# A nanobody against FliR, variant by variant

## The starting design and how it sits

We begin with a nanobody of 116 residues, set against a patch of strands and loops on its target, the flagellar biosynthetic protein FliR from Pseudomonadota. Every structure and outcome here comes from a model's prediction, and none from an experiment.

Here is the target, which may be one domain of the protein: MRWIVLLMMGLAFNGQANAEGMLEYKLTIKGGHFFPETVEVPAGVKFKLLITNQGPGPEEFESYELKKESVMGEGVTRPMVFAPLKPGTYPFFGEFHPETAKGRIIAK

And here is the starting nanobody: QLQLVESGGGLVQAGGSLRLSCTASGSTSLMGWFRQGPGKEREFVAYIDVPGGSAYYADSVKGRFTISRDNAKNTLYLQMNSLKSEDTAVYYCAAVGLSPGAKKVWGKGTRVTVSS

Computed backbone of the complex, before any changes:
């Protein structure tokens, strides 16, 4: 059973289960900003982010704590799968616009 | 393993010019320059996608810096004009290889000092 946050286009506010039951969240990069800045996920559950960079120019999703990094050119979408997280806050950023390209995953 | 070697850093007076080079050991999809000033986080300077592709610049360097690439030499250049004291930093070449993974590979950096 999946209940869908279809009206949150470009914002990964709540997960949507795929055919295999993995929660999937959308994360959009635009003008050096992440939308949403905060992605809330259930702790202890595997999940996927679909990250799209709308540009202009390049950006990335990088997290030291999660040991993830993916550089995206303009218009590129990257799927990223995450192992179950302990409850907590997990910062991420983009190094092409470090003053604005910031966000966090909250597992709870 | 993709490797990057920078050169061309040095001491230059404000208002002056300097040209940085970065030679890559293999093929890349993106190449660019980042820099880290004293007490600051590393920041983006400029990048160029695919040989002959579009160049993108940080606002702080637009109109003063020009990025370019010589495909025959597999070498990235940064022409820095009208240098200011705030341009003082270690300049790092960065590249993304053609293989999956999409992680940045870094050079060891070249120091640029702009004196007044």
């Amino acid at each position: 059973m999946r209940w869908i946050v279809l009206l949150m286009m470009g914002l990964a506010f709540n997960g949507q289960a795929n055919a295999e039951g993995m929660l999937e969240y959308k994360l959009t990069i635009k003008g050096g900003h992440f939308f949403p800045e905060t992605v809330e996920v259930p702790a202890g559950v595997k999940f996927k982010l679909l990250i799209t960079n709308q540009g202009p120019g390049p950006e990335e999703f990088e997290s030291y704590e999660l040991k993830k990094e993916s550089v995206m050119g303009e218009g590129v979408t990257r799927p990223m799968v995450f192992a179950p997280l302990k409850p907590g806050t997990y910062p991420f950023f983009g190094e092409f616009h470090p003053e604005t390209a910031k966000g966090r995953i909250i597992a709870k | 393993q993709l490797q990057l070697v920078e050169s061309g850093g040095g001491l230059v007076q404000a208002g002056g010019s300097l040209r940085l080079s970065c030679t890559a050991s293999g093929s890349t999809s993106l190449m660019g320059w980042f820099r880290q000033g004293p007490g600051k986080e590393r920041e983006f300077v400029a990048y160029i996608d695919v040989p002959g592709g579009s160049a993108y610049y940080a606002d702080s360097v637009k109109g003063r810096f020009t990025i370019s690439r010589d495909n025959a030499k597999n070498t990235l250049y940064l022409q820095m004009n009208s240098l200011k004291s705030e341009d003082t930093a270690v300049y790092y070449c960065a590249a993304v290889g053609l293989s999956p993974g999409a992680k940045k590979v870094w050079g060891k950096g070249t120091r640029v000092t702009v004196s007044s």

We number straight along each chain, without an antibody numbering scheme.

The binder's Lys104 reaches into an acidic cluster, forming salt bridges with target Glu60, Glu62, Glu69 and Glu95. It also makes a backbone hydrogen bond to Glu69 and rests against target Val71. Next door, binder Lys103 lies along Glu69, while binder Ala102 touches target Ser70 and shares a backbone-to-backbone hydrogen bond with Val71.

The target's loops meet a largely aromatic face. Target Glu95 contacts binder Phe34 and Trp106 and forms a salt bridge with binder Arg42. Target Phe96 meets binder Phe34 and Phe44. Binder Tyr47 leans on target Pro58, and binder Tyr56 covers target Gly57 and Pro58. Back on the strands, binder Val96 sits against target Val71.

All replacements are in the binder. We compare each variant with the running best, which for now is this starting design.

## The acidic cluster

If the binder undergoes p.Gly101Ala and p.Lys104Asp together, its complex with the target is predicted to form far less readily. Gly101 only grazes target Glu69, whereas Lys104 engages the whole cluster. The model cannot place this variant reliably, so we have no new contacts to read. An aspartate among glutamates would plausibly be repelled, though we cannot separate the two replacements.

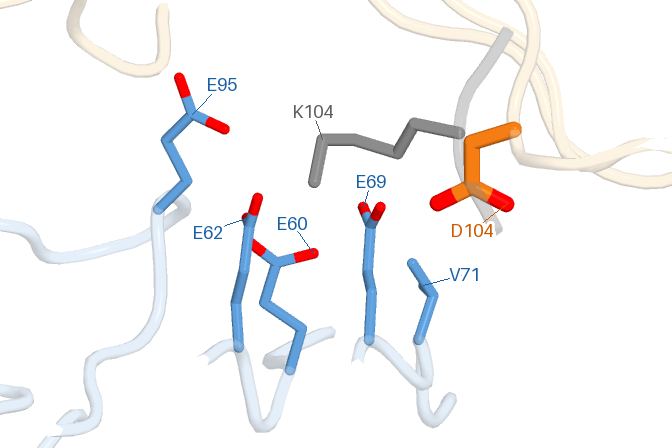
Here p.Lys104Asp is laid onto the earlier pose, with the old side chain gray, the new one orange, and target Glu60, Glu62, Glu69, Val71 and Glu95 blue. Dashes in these pictures mark polar contacts in a single prediction; the text goes by what most predictions agree on, which may be fewer bonds.

The p.Lys104Tyr variant should, by prediction, bind the target far less tightly than the running best. Again the binder finds no dependable position. Tyrosine is neutral and cannot make the lysine's salt bridges, which suggests that this site needs a positive charge and that merely avoiding a negative one is not enough.

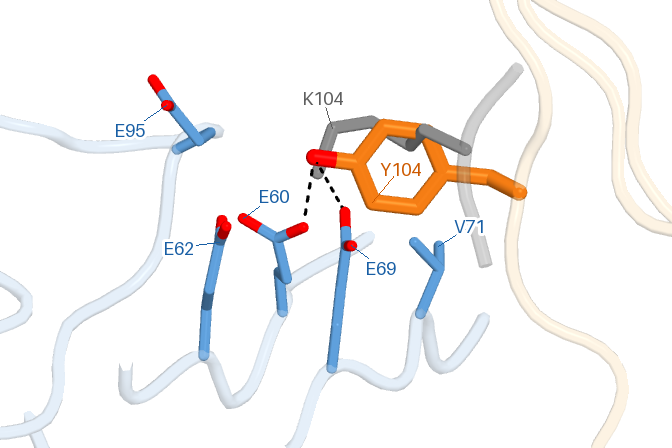
We see p.Lys104Tyr among target Glu60, Glu62, Glu69, Val71 and Glu95.

Per the model, binding after p.Tyr56His with p.Lys104Tyr moves sharply downward relative to the running best. This alters both the ring over target Gly57 and Pro58 and the charge in the cluster, and no trustworthy arrangement emerges. Since p.Lys104Tyr is already very costly alone, we learn little about the histidine.

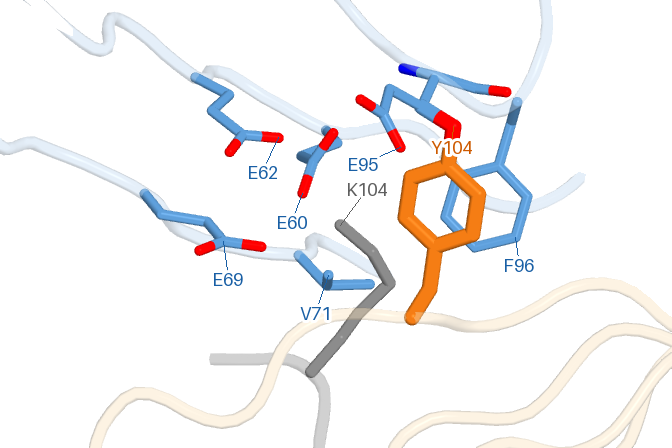
This view shows p.Lys104Tyr with target Glu60, Glu62, Glu69, Val71, Glu95 and Phe96.

## The target strand from Glu69 to Val71

In the prediction, p.Leu30Ile renders the binder about as sticky toward the target as before. Leucine just brushes target Val71, and isoleucine brushes Val71 and Gly73. Exchanging one lightly engaged hydrophobic side chain for its isomer apparently changes little, and we keep the leucine.

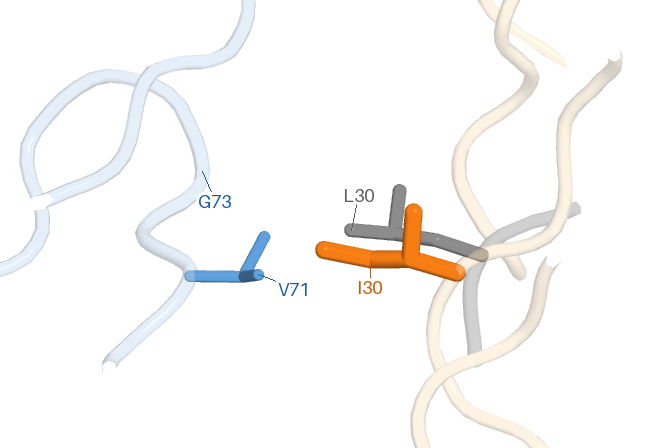
Here is p.Leu30Ile beside target Val71 and Gly73.

Under p.Ala102Ser, the computed affinity of this binder hardly moves. Alanine has its contact with target Ser70 and its backbone hydrogen bond with Val71, while serine only skims Glu69, Ser70 and Val71. You might expect a penalty for that, so perhaps the alanine's contacts are loose to begin with. The starting design stays.

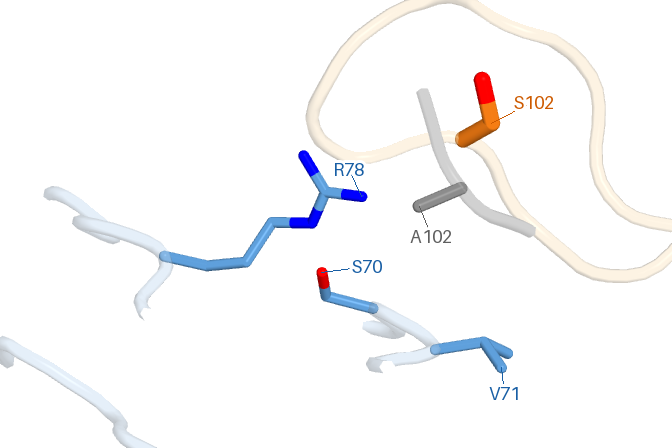
We see p.Ala102Ser near target Ser70, Val71 and Arg78.

Honestly, the variant with p.Lys103Arg and p.Lys104Met looks like a step backward in the model. The original lysines supply the contact along target Glu69 and the salt bridges into the cluster, and the variant's placement is too uncertain to tell us what survives. Methionine resembles lysine in length and flexibility but has no charge, which again points to electrostatics. The drop is smaller than with aspartate or tyrosine at 104, though either replacement could account for that.

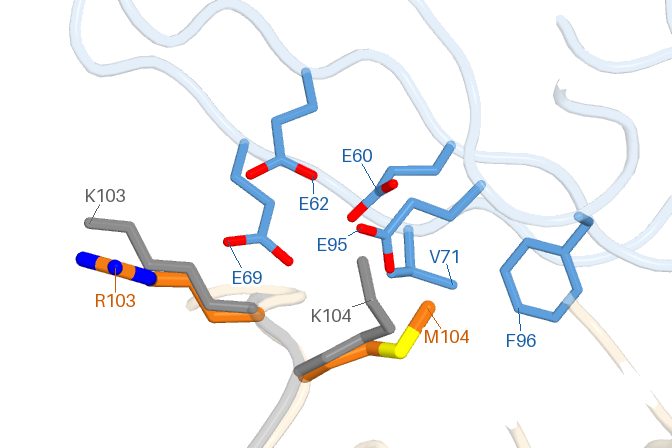
Here p.Lys104Met and p.Lys103Arg appear with target Glu60, Glu62, Glu69, Val71, Glu95 and Phe96.

## The aromatic face and the binder's third loop

If the binder undergoes p.Tyr47Trp, its complex with the target is expected to form far more readily. Tyrosine rests on target Pro58, and tryptophan rests on both Pro58 and Phe96. Proline and phenylalanine offer nonpolar ring surfaces, and the broader indole probably fits against them more fully. We carry Trp47 forward in the new running best.

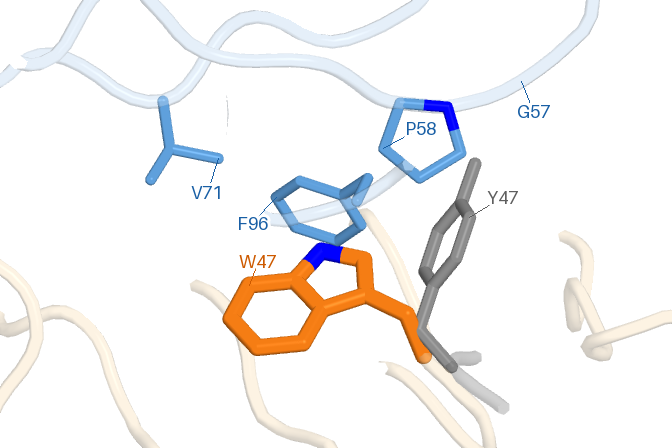
This view shows p.Tyr47Trp with target Gly57, Pro58, Val71 and Phe96.

The p.Ala102Trp variant should, as modelled, bind the target more tightly than the running best. Notice that in the design carrying Trp47, Ala102 has no persistent contact with the target. Tryptophan lies against target Ser70 and Arg78, and the backbone hydrogen bond with Val71 is back. A flat aromatic ring suits an arginine neighbour, and it may steady the binder's loop against the strand. We keep Trp102 as well.

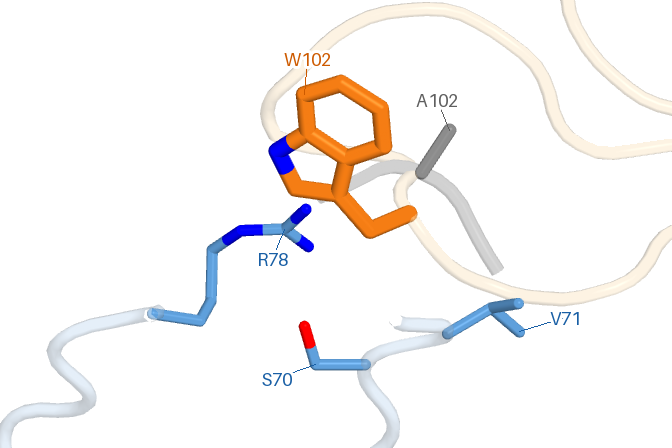
Here is p.Ala102Trp with target Ser70, Val71 and Arg78.

Per the model, binding after p.Tyr56Leu moves steeply downward from the running best. Tyrosine spans target Gly57 and Pro58, but leucine reaches only the proline. Glycine leaves its backbone exposed, and a flat ring probably covers that shallow surface better than a branched side chain can.

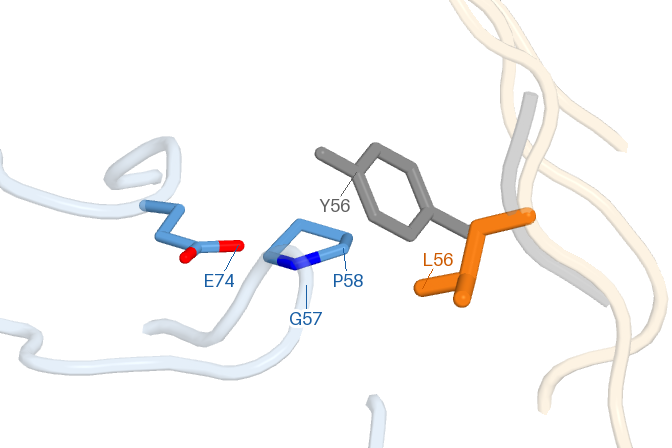
We see p.Tyr56Leu beside target Gly57, Pro58 and Glu74.

As computed, p.Lys103Arg leaves the binder not noticeably more or less sticky toward the target. Arginine keeps the contact with target Glu69 and adds a hydrogen bond to the backbone of target Lys67. That bond may do little more than replace one with water. Lys103 stays in the running best.

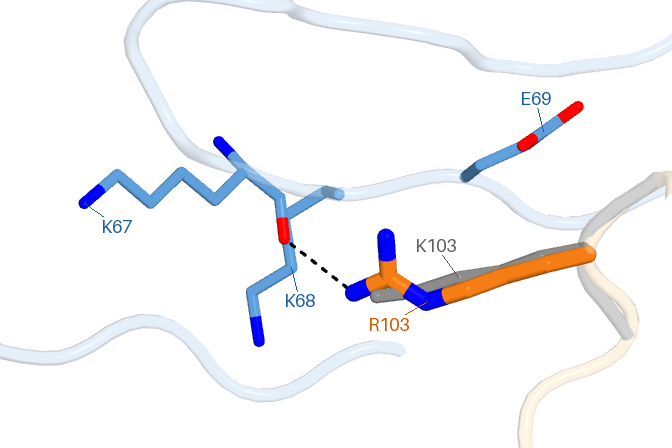
Here p.Lys103Arg appears alongside target Lys67, Lys68 and Glu69.

Under p.Trp47Tyr, the predicted affinity of this binder moves a long way downward. This reversal agrees with the earlier preference for tryptophan, but there is a subtlety: here the tyrosine touches both target Pro58 and Phe96, just as tryptophan does. The contact partners alone do not explain the gap, which may lie in how fully each ring covers them.

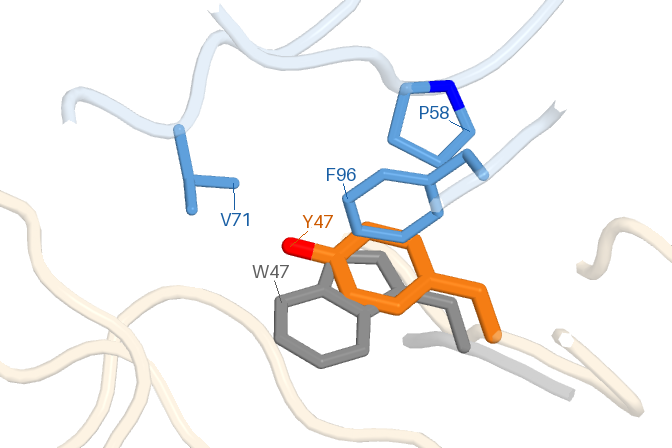
This view shows p.Trp47Tyr with target Pro58, Val71 and Phe96.

## Target Val71 and the neighbouring glutamates

Honestly, the p.Lys104Pro variant looks like a big step backward in predicted binding. Where lysine ties into the target's glutamates, proline leaves the model unable to settle on a placement. It has no charge, little reach and no backbone amide hydrogen, and it also restricts the loop's shape. Any of these could contribute.

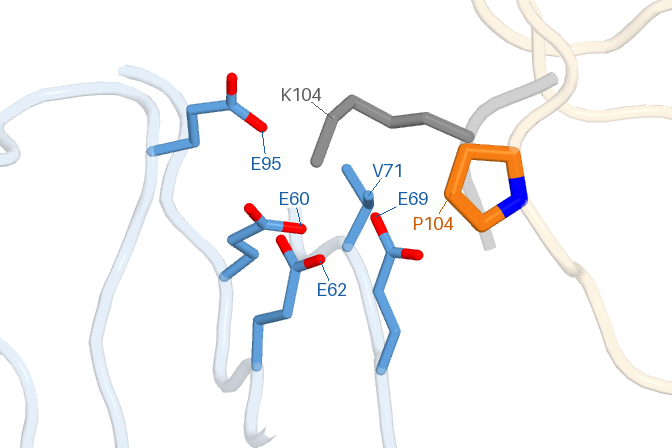
Here p.Lys104Pro is laid onto the earlier pose, among target Glu60, Glu62, Glu69, Val71 and Glu95.

If the binder undergoes p.Val96Asn, the modelled complex forms far less readily. Both side chains sit against target Val71, so the partner is unchanged and we have to look to chemistry. Asparagine's amide likely gives up water to lie against a nonpolar side chain that offers no hydrogen bond in return.

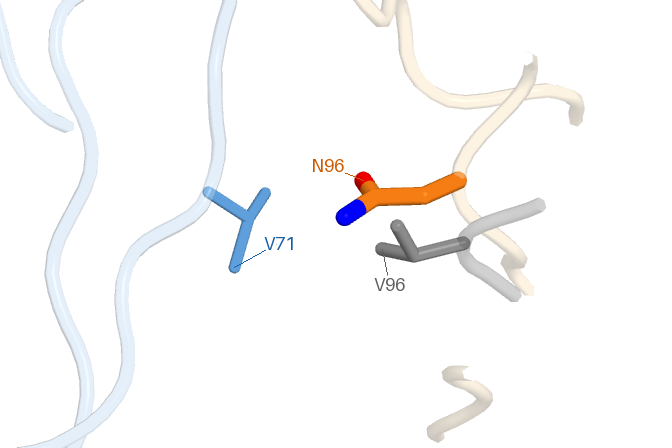
We see p.Val96Asn next to target Val71.

The variant with p.Leu30Met and p.Gly101Ser is expected to bind the target more tightly than the running best. Neither old residue holds a steady contact in that design. Afterward, Met30 settles against target Val71, while Ser101 still has no lasting partner on the target. Flexible methionine may reach a nonpolar surface that leucine misses, but serine could also influence the loop, so the credit belongs to the pair. Both go forward.

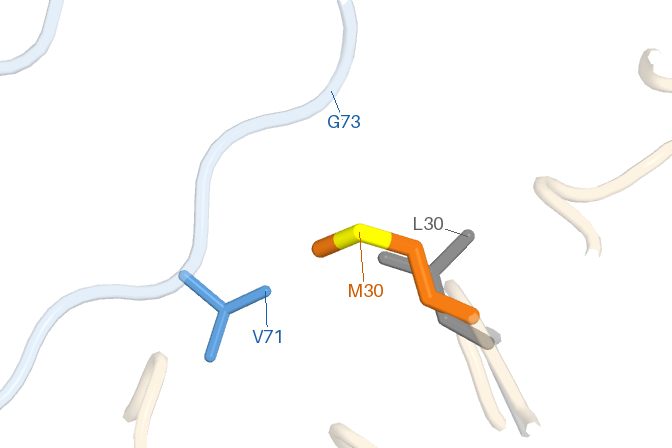
Here is p.Leu30Met with target Val71 and Gly73.

Per the model, binding after p.Lys104Pro, now made in this updated running best, moves far downward. This time we can inspect a pose, and it has shifted. Proline touches target Glu60, Val71 and Phe96, with none of the lysine's salt bridges. Binder Phe34 gains target Pro58, and binder Phe44 gains target Pro56 and Gly57. Meanwhile binder Met30 leaves Val71, Phe34 leaves target Glu95, and binder Arg42 loses its salt bridge to that glutamate. The lysine seems to help hold the whole interface in register.

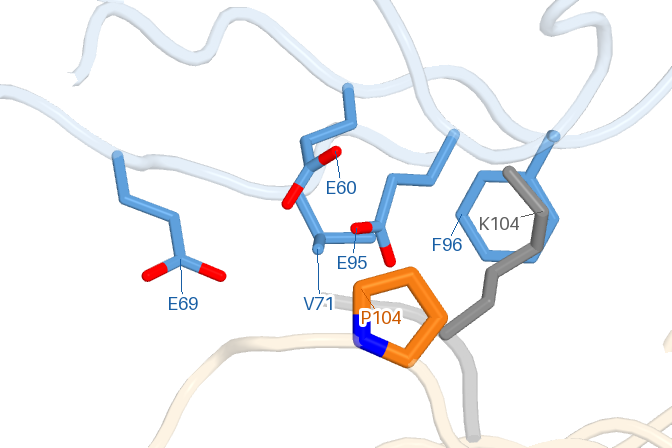
For p.Lys104Pro, the old binder is laid onto the new pose, with target Glu60, Glu69, Val71, Glu95 and Phe96.

## The target loop at Gly57 and Pro58

Honestly, combining p.Tyr56Asn with p.Val96Met looks like a major setback in the prediction. Asparagine keeps target Pro58 but loses Gly57, as leucine does at that position. Methionine keeps the valine's contact with target Val71, though with a longer side chain. Reduced cover on the loop is a reasonable suspect, but we cannot apportion the loss.

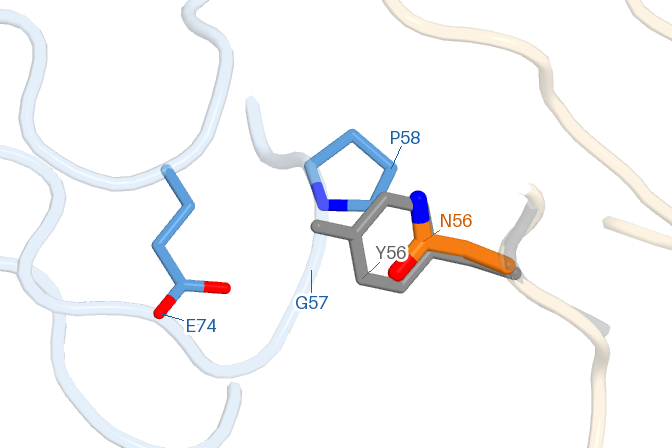
This view shows p.Tyr56Asn with target Gly57, Pro58 and Glu74.

Under p.Trp47Tyr, now with Met30 and Ser101 in the binder, the computed affinity again falls a long way. Once more both rings contact target Pro58 and Phe96, so the partners do not account for it. The preference for the larger ring holds in this background too.

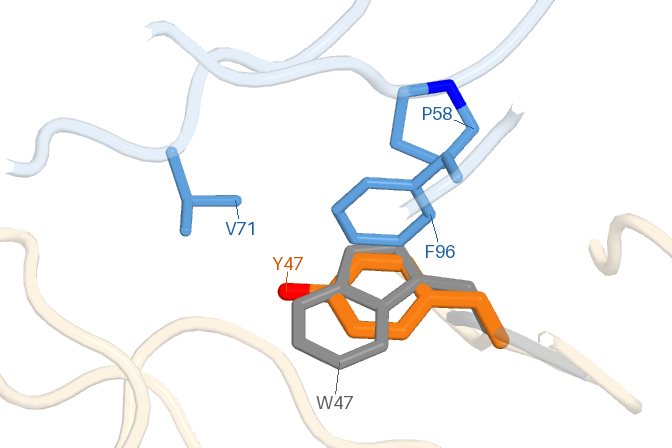
We see p.Trp47Tyr beside target Pro58, Val71 and Phe96.

In the model, p.Met30Phe together with p.Tyr56Gln renders the binder much less sticky toward the target. Phenylalanine loses the methionine's hold on target Val71, while glutamine still touches both Gly57 and Pro58. A rigid ring may fit poorly at 30, or an amide may be a poor substitute for the ring at 56. This variant cannot tell us which, and we keep neither.

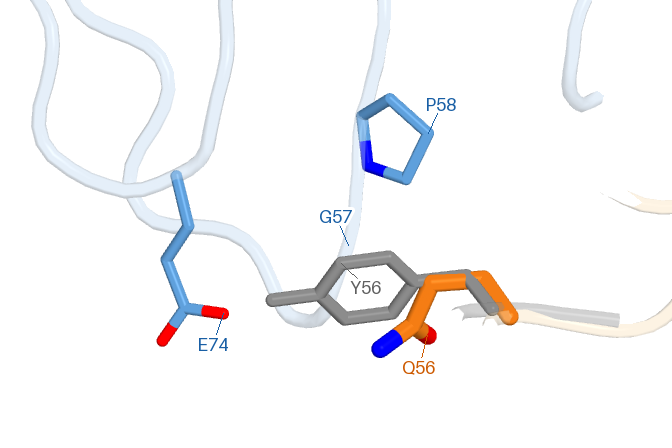
Here is p.Tyr56Gln near target Gly57, Pro58 and Glu74.

## The whole interface

The best design of the series carries p.Leu30Met, p.Tyr47Trp, p.Gly101Ser and p.Ala102Trp. It is predicted to bind far better than the start, and the model is confident about its interface.

Here is its sequence: QLQLVESGGGLVQAGGSLRLSCTASGSTSMMGWFRQGPGKEREFVAWIDVPGGSAYYADSVKGRFTISRDNAKNTLYLQMNSLKSEDTAVYYCAAVGLSPSWKKVWGKGTRVTVSS

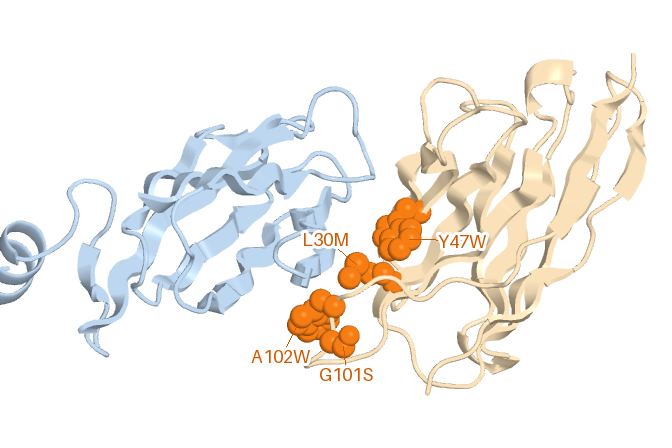
The whole final complex has the target in pale blue and the binder in pale orange, with side chains that differ from the start as orange spheres.

So what does this target want from a binder? The predictions favor a long, positively charged side chain at binder position 104, where lysine meets target Glu60, Glu62, Glu69 and Glu95. Around it they favor broad aromatic rings: Trp47 on target Pro58 and Phe96, Tyr56 over target Gly57 and Pro58, and Trp102 against target Ser70 and Arg78. Facing target Val71, they favor nonpolar Val96 and Met30, the latter supported only together with Ser101.

Binder position 103 accepts lysine or arginine about equally. Binder Phe34, Arg42, Phe44 and Trp106 complete the interface around target Glu95 and Phe96, but no variant tests them.

The predictions advise against acidic or neutral residues at 104, a smaller ring at 47, giving up the ring at 56, and a polar amide at 96. Several costly replacements keep the same neighbours, so a side chain that merely reaches this target is not enough: its size and chemistry also have to suit the surface it meets.